# A minibinder for a Knr4/Smi1-like domain-containing protein

The target was a Knr4/Smi1-like domain-containing protein from Mycobacteriaceae.

Target sequence: MSERDREILAKHVEGTANTIRQYVDILEGESSPAGREAIYALAHDEGVDPDDFDYTESLQEWPLEIVDERGREFAVVLSTGGPHVEVVADGLSSPRLEGYWGGERVTRYGDYLSTFLDYFIER

Starting binder sequence: SLARKLRRLARLLSELVELLRQYERVRRAGGSARDRRQLEWLRREIRLNLGFIRKLIAEIREAAANRDDDDDDDRRRN

Predicted complex (target, then binder):
């Protein structure tokens, strides 16, 4: 449990949050300026031509696991514990992005997380 | 696509390396109750990661066996 470990975790979580916002920008309007910019950024990250980028397949294949505990918790696991990162909602709090590493936890909130979760809940 | 599945595998392998590095660090330092709990958490995460890798490898094998349109482009090179 060190300050360095916390800084690395926060950087990972922020990077994940940025990626989620990009997908949400697309979901909210793929033809909008923000949606098009997100497509270009995600395609660049994958090393593919934006015209050939299938953002739906990219998004659908991103989660490692979806946890749906009947009436209690819905979670989308995005990485395992190097760090462990997931988006989660339960009946007690707002949807949140959480990362876990070395005993540290980093949490982020935001309306974009609701849009992200809704995409997977309706699948 | 097969390429996207391979990138996902690379990511899982990178995460596995980080997990193994952390496990070794805590094991060498360990002896406290907290360290033992951390090792238990890490063993569980390593098992989960390996399970995801195994599942993804099966998906990659299936995708490769299905032959996609990219084979036609290679044949036209000549």

Binding was never measured, and every structure and outcome described here is a computed prediction.

## The faces of the binder's helices

With R7K and E18R together, predicted affinity for the target increased over that of the starting design, the initial reference. In binder helix 1, R7 had rested against target E46, forming a salt bridge to its side chain and a hydrogen bond to its backbone. K7 kept only the backbone bond. Farther along the helix, E18 had lain against target W101, whereas R18 hydrogen-bonded to the backbone of target G82. Neither mutation could be credited separately, and both were carried forward in the new reference.

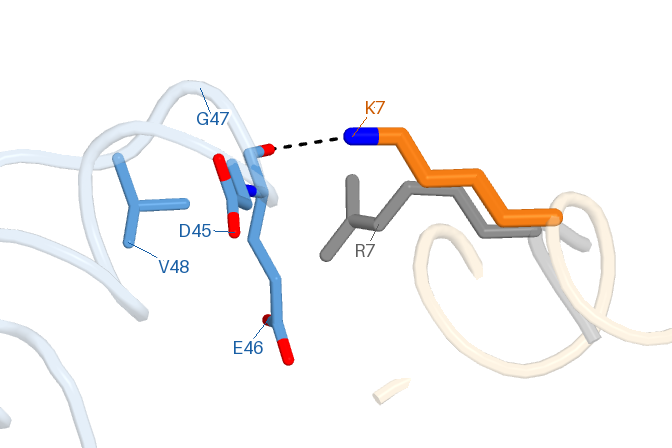
R7K beside target D45, E46, G47 and V48, with the old side chain gray, the new one orange and the target's residues blue. Throughout, dashed lines are the polar contacts of just the one model drawn; only those that persist from model to model count as bonds in the text.

There was reason to expect that L19V with L56R made binding stronger. The smaller V19 still touched target G81. In helix 2, L56 had lacked a steady partner, but R56 donated a hydrogen bond to the backbone of target E61, which a leucine side chain cannot do. Binder R8 left that backbone for a hydrogen bond to target Y23 and a salt bridge to target E46, while binder R4 shifted its packing from E61 to E46. This rearrangement may have supplied the gain, although V19 could also have contributed. The double mutant became the reference.

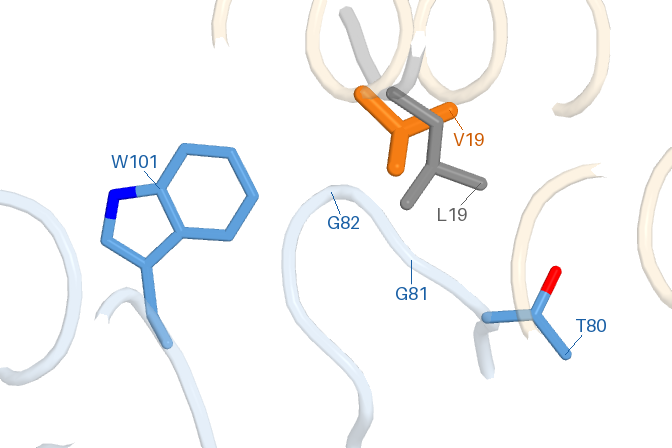
L19V beside target T80, G81, G82 and W101.

## Around the target's S79–H84 segment

When the binder carried N49T, its computed affinity fell. N49, in helix 2, had hydrogen-bonded to target T80, whereas T49 merely leaned against it. The threonine hydroxyl lies closer to the main chain than the asparagine amide does, and probably could not reach. The reference kept N49.

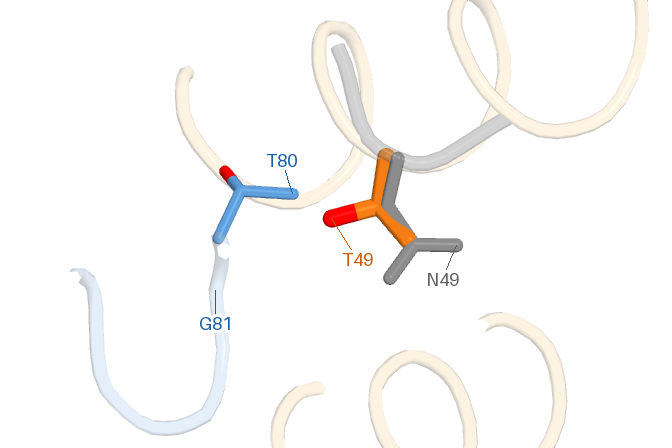
N49T with target T80 and G81.

What F52H did, in the prediction, was reduce binding. The phenyl ring of F52, in helix 2, had covered target L64, E65 and T80, but the smaller, more polar histidine met only L64. The lost coverage was a plausible cause, and the mutation was dropped.

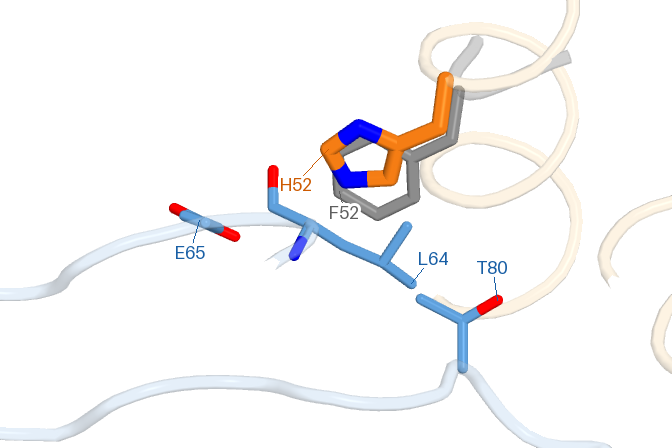
F52H near target L64, E65 and T80.

The binder bearing R18M was predicted to hold the target better than the reference did. R18 had touched target G82 and bonded to its backbone. M18 gave up the bond but lay against both G82 and W101 of the target, suggesting that a flexible nonpolar chain suited the surface between loop and indole ring. This mutant became the reference.

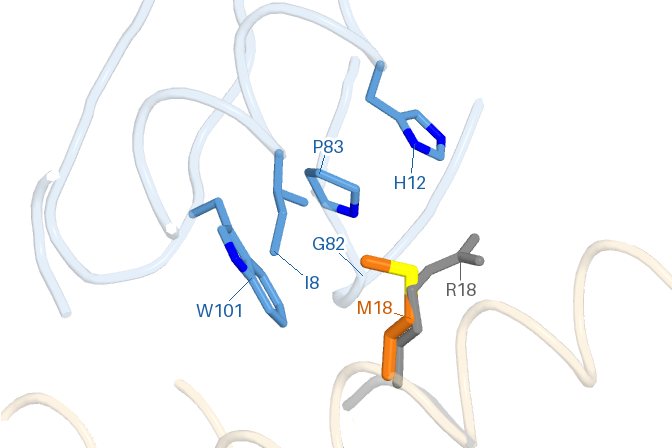
R18M among target I8, H12, G82, P83 and W101.

With W41I, modelled affinity decreased. The broad indole of W41, in helix 2, had rested against target H84 and Y100, while I41 found no lasting contact. A short, branched side chain apparently could not reach those rings, so W41 stayed.

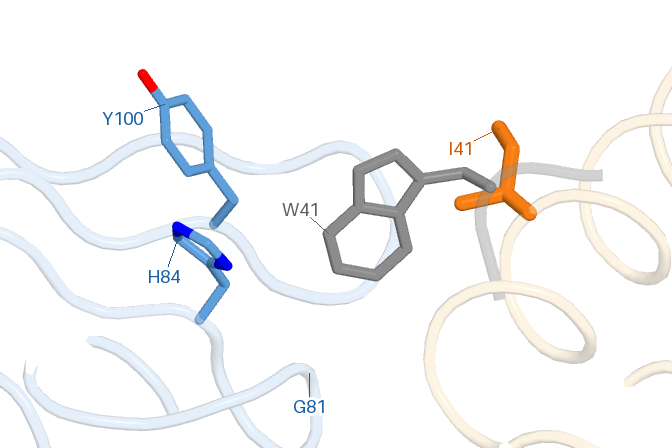
W41I beside target G81, H84 and Y100.

E15N could be expected to make binding stronger. In helix 1, E15 had touched target S79 and G82 and hydrogen-bonded to the T80 backbone. N15 preserved that bond, added one to S79 and settled against target G81. Meanwhile binder N49 switched its bond from the side chain of T80 to the backbone, and binder E45 lost its packing with G81. A short, neutral amide, able both to donate and to accept hydrogen bonds, seemed to match this loop. N15 entered the reference.

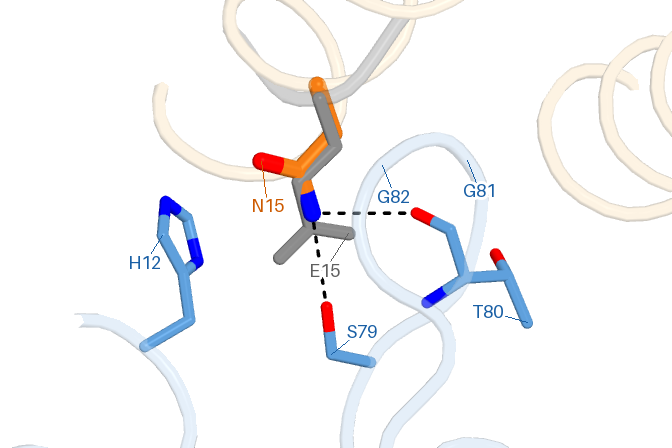
E15N with target H12, S79, T80, G81 and G82.

## The binder's N terminus and helix 2

When the binder carried S1R and L42N, its predicted affinity held about steady. At the N terminus, the backbone hydrogen bond from S1 to target E57 gave way to packing and a salt bridge with the same glutamate. In helix 2, N42 lost the contact that L42 had made with target W101, and binder Q22 also lost its bond to target D5. A gain and a loss may have cancelled, or neither may have mattered much. The reference was unchanged.

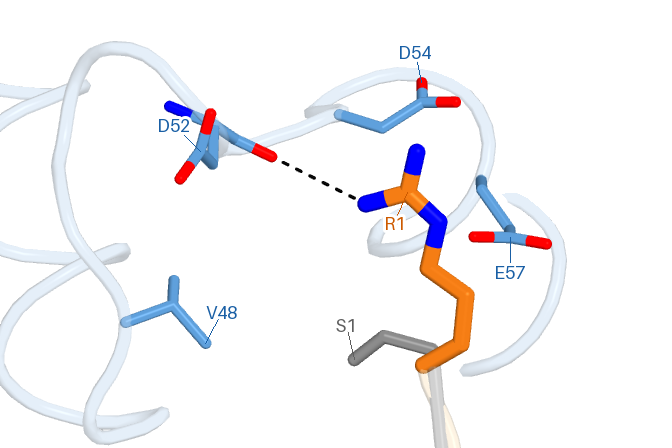
S1R near target V48, D52, D54 and E57.

What F52H did when retried, now alongside M18 and N15, was leave computed binding roughly as it was. Of the phenylalanine's target partners, histidine lost E65 but this time kept T80 as well as L64. The retained contact might explain the milder result, and the comparison showed that a mutation's effect could depend on its background. F52 remained in the reference.

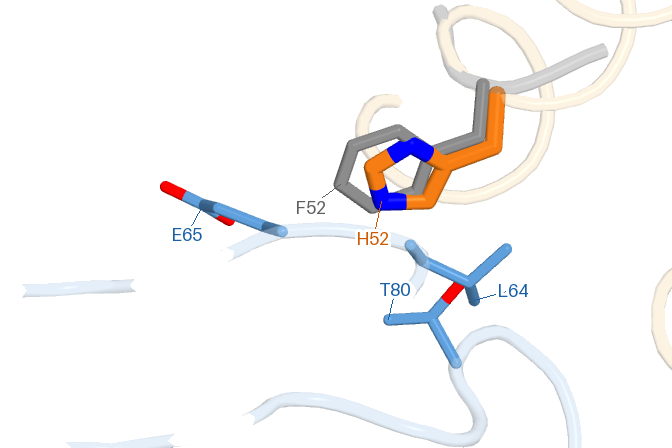
F52H with target L64, E65 and T80.

The binder bearing R56E was modelled as holding the target less well than the reference. R56 had hydrogen-bonded to the backbone at target E61 and P63, whereas E56 had no stable partner. Binder R4 and R8 moved back toward E61, R8 lost its bond to target Y23, and binder K5 lost its salt bridge to E61. A carboxylate cannot donate to backbone carbonyls and was probably also repelled by this acidic region. R56 was retained.

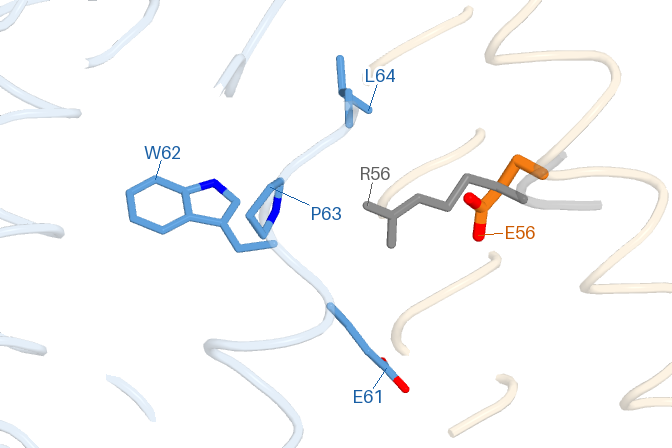
R56E beside target E61, W62, P63 and L64.

With L48W, predicted affinity decreased. L48, in helix 2, had only grazed target T80, while W48 pressed against target T80 and H84 and hydrogen-bonded to E65. These added contacts did not explain the decline, and the mutation was discarded.

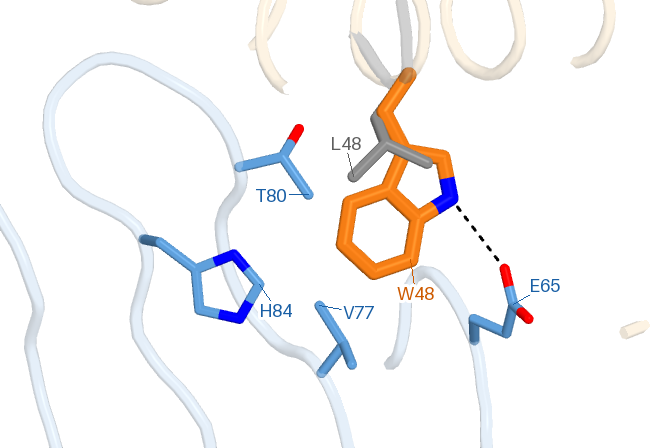
L48W among target E65, V77, T80 and H84.

## The target's glycine-rich loop and nearby strands

There was reason to expect that A3R with N15Q made binding neither much stronger nor much weaker. Early in helix 1, A3 had scarcely reached target E46 and V48, and R3 lay against target G47. Q15 lost the asparagine's hydrogen bonds to target S79 and T80 and only brushed the loop. Binder R8 also lost its salt bridge to E46, and binder V19 its contact with target W101. R3 may have compensated, but the contacts left the even result unexplained. Neither mutation was kept.

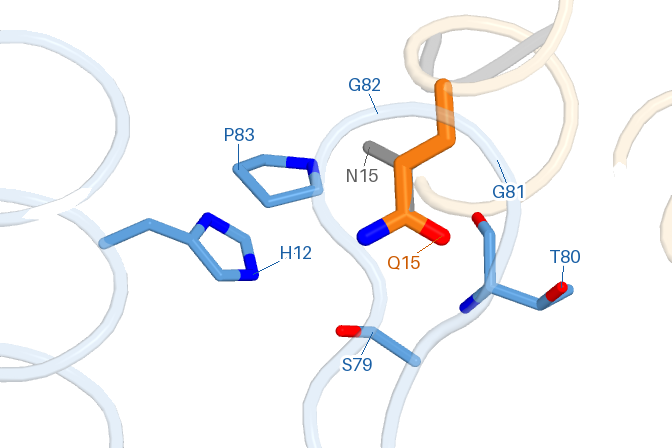
N15Q near target H12 and S79 through P83.

When the binder carried N15Y and R56M, its computed affinity fell sharply. The mutant could not be placed reliably on the target, so its contacts were unknown. Tyrosine may have been too bulky where N15 had bonded to target S79 and T80, and methionine could not replace the bonds from R56 to the target's E61 and P63 backbone. Either mutation could have been responsible, and the reference stood.

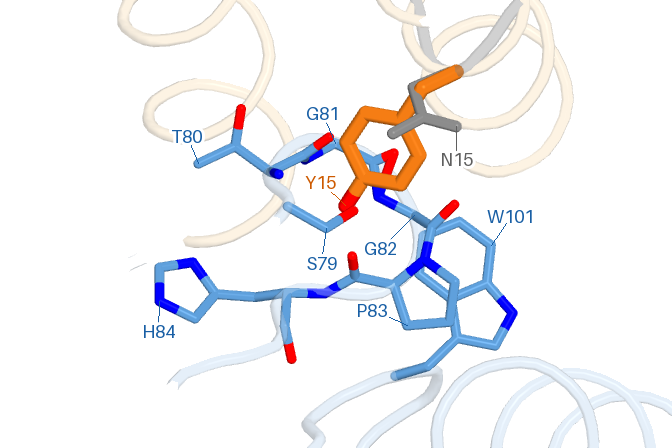
N15Y, with the mutant laid onto the reference's pose, beside target S79 through H84 and W101.

The predicted effect of F52L was to reduce binding greatly. F52 had spanned target L64, E65 and T80, but with leucine no dependable bound arrangement emerged. Since histidine had done less harm, a flat ring seemed to matter more here than hydrophobicity alone. The reference kept F52.

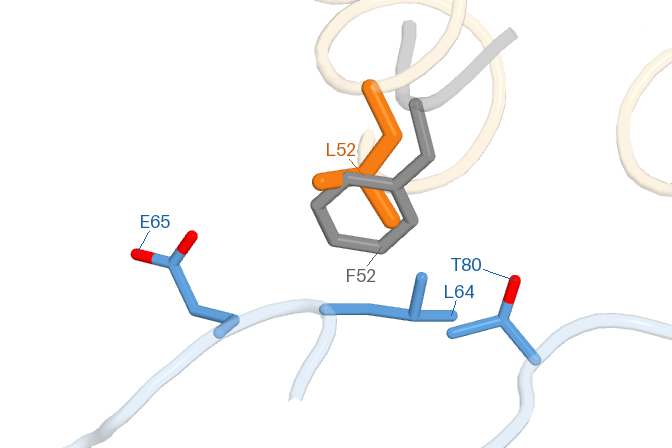
F52L beside target L64, E65 and T80.

The binder bearing M18Y was expected to hold the target far less well than the reference. M18 had by now nestled among target I8, G82, P83 and W101, of which Y18 kept only G82 and W101. Binder Q22 lost its hydrogen bond to target D5, although binder R8 gained one to the target's E61 backbone. The rigid ring probably could not follow this surface as methionine had, and M18 stayed.

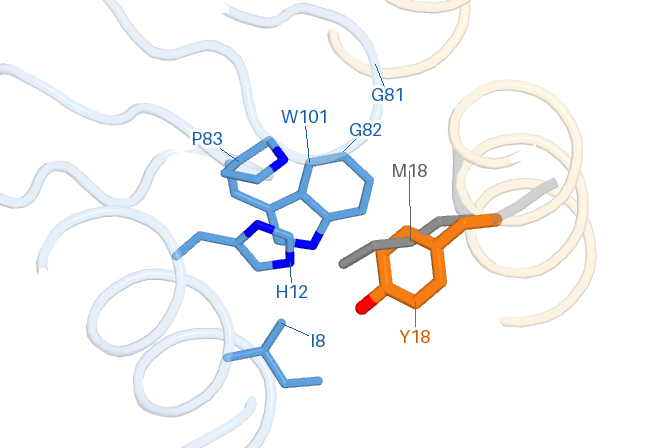
M18Y among target I8, H12, G81, G82, P83 and W101.

## The target's acidic and aromatic patches

With A3P, modelled affinity stayed about level. Proline, like alanine, only skimmed target E46 and V48. It is often tolerated in the first turn of a helix, where its missing amide hydrogen costs little, and that may have applied here. The mutation was not adopted.

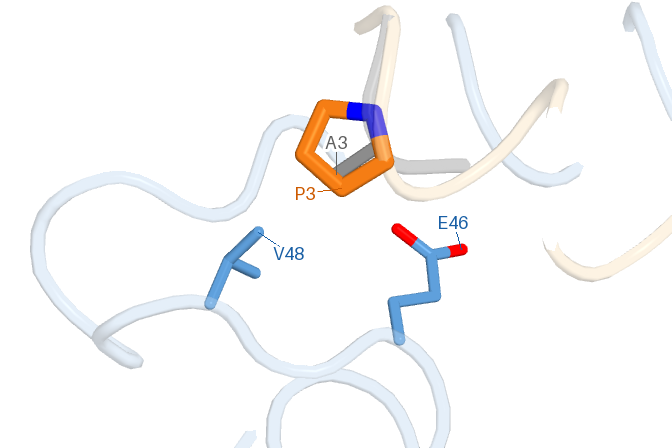
A3P near target E46 and V48.

W41D could be expected to make binding weaker. W41 had lain against target H84, Y100 and W101, whereas D41 made no persistent contact, and binder Q38 came away from target G102. As with isoleucine, the likely cause was the loss of a large ring able to reach the aromatic patch. W41 was retained.

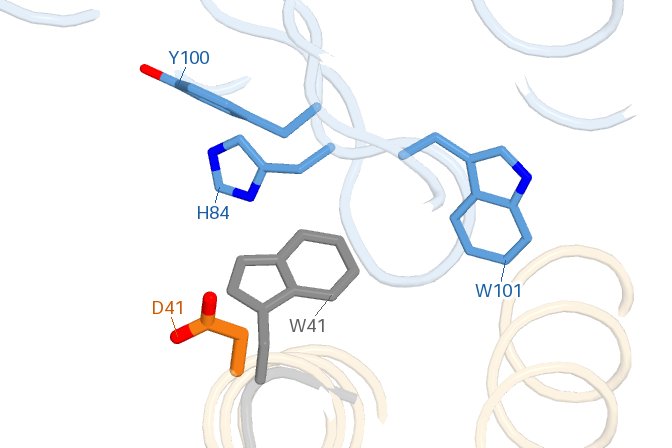
W41D with target H84, Y100 and W101.

When the binder carried R4N and W41Q, its predicted affinity fell steeply. In helix 1, R4 had formed salt bridges with target E46, E57 and E61 and touched S58, but the short, neutral N4 hardly reached them. Q41 lost the tryptophan's aromatic contacts, and binder R8 lost its bond to target Y23. The drop exceeded those of the single mutants at position 41, suggesting a role for R4, although R4N was never tested alone. The reference stood.

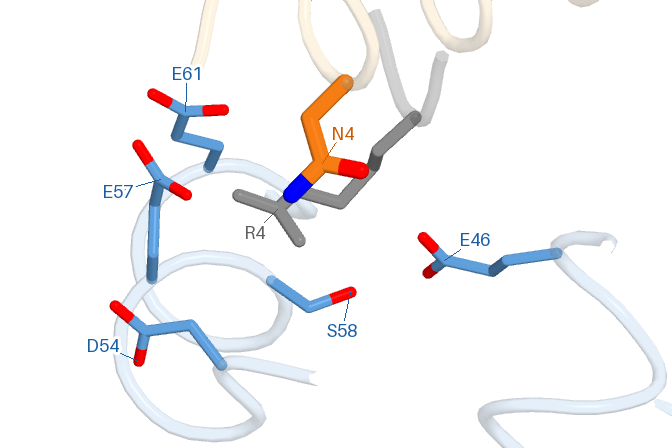
R4N among target E46, D54, E57, S58 and E61.

## The interface as a whole

The best design carried R7K, E15N, E18M, L19V and L56R relative to the start. It was predicted to bind far better than the starting design, with a confidently modelled interface.

Final binder sequence: SLARKLKRLARLLSNLVMVLRQYERVRRAGGSARDRRQLEWLRREIRLNLGFIRKRIAEIREAAANRDDDDDDDRRRN

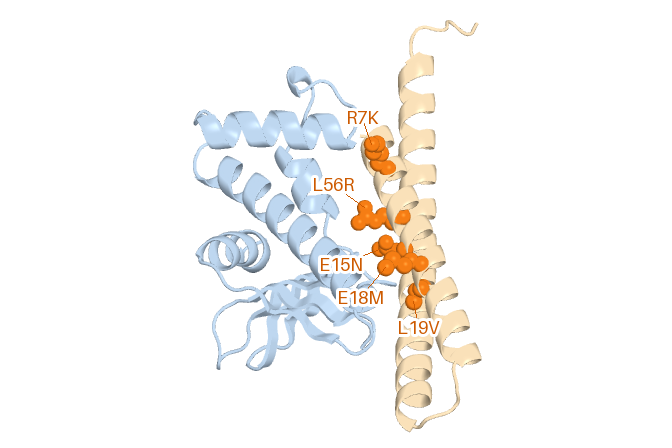
The final complex, with the target pale blue, the binder pale orange and the side chains that differ from the start as orange spheres.

Opposite the target's acidic patch of E46, E57 and E61, the predictions favored long, basic side chains. Binder R4, K5 and R8 supplied salt bridges, and R56 donated hydrogen bonds to the target backbone. Along the target's S79–G82 stretch, they favored short amides at binder positions 15 and 49. They also favored flexible, nonpolar M18 against target I8, G82, P83 and W101, and aromatic rings on helix 2, with W41 against target H84, Y100 and W101 and F52 across target L64, E65 and T80.

The predictions disfavored an acid at binder position 56, smaller side chains at 41, leucine at 52, threonine at 49 and bulky rings at 18 or 48. Histidine at 52 was at best neutral, and the pairs N15Y with R56M and R4N with W41Q were strongly disfavored. Mutants altered at positions 1 and 3 brought no gain, and added contact alone did not ensure better predicted binding.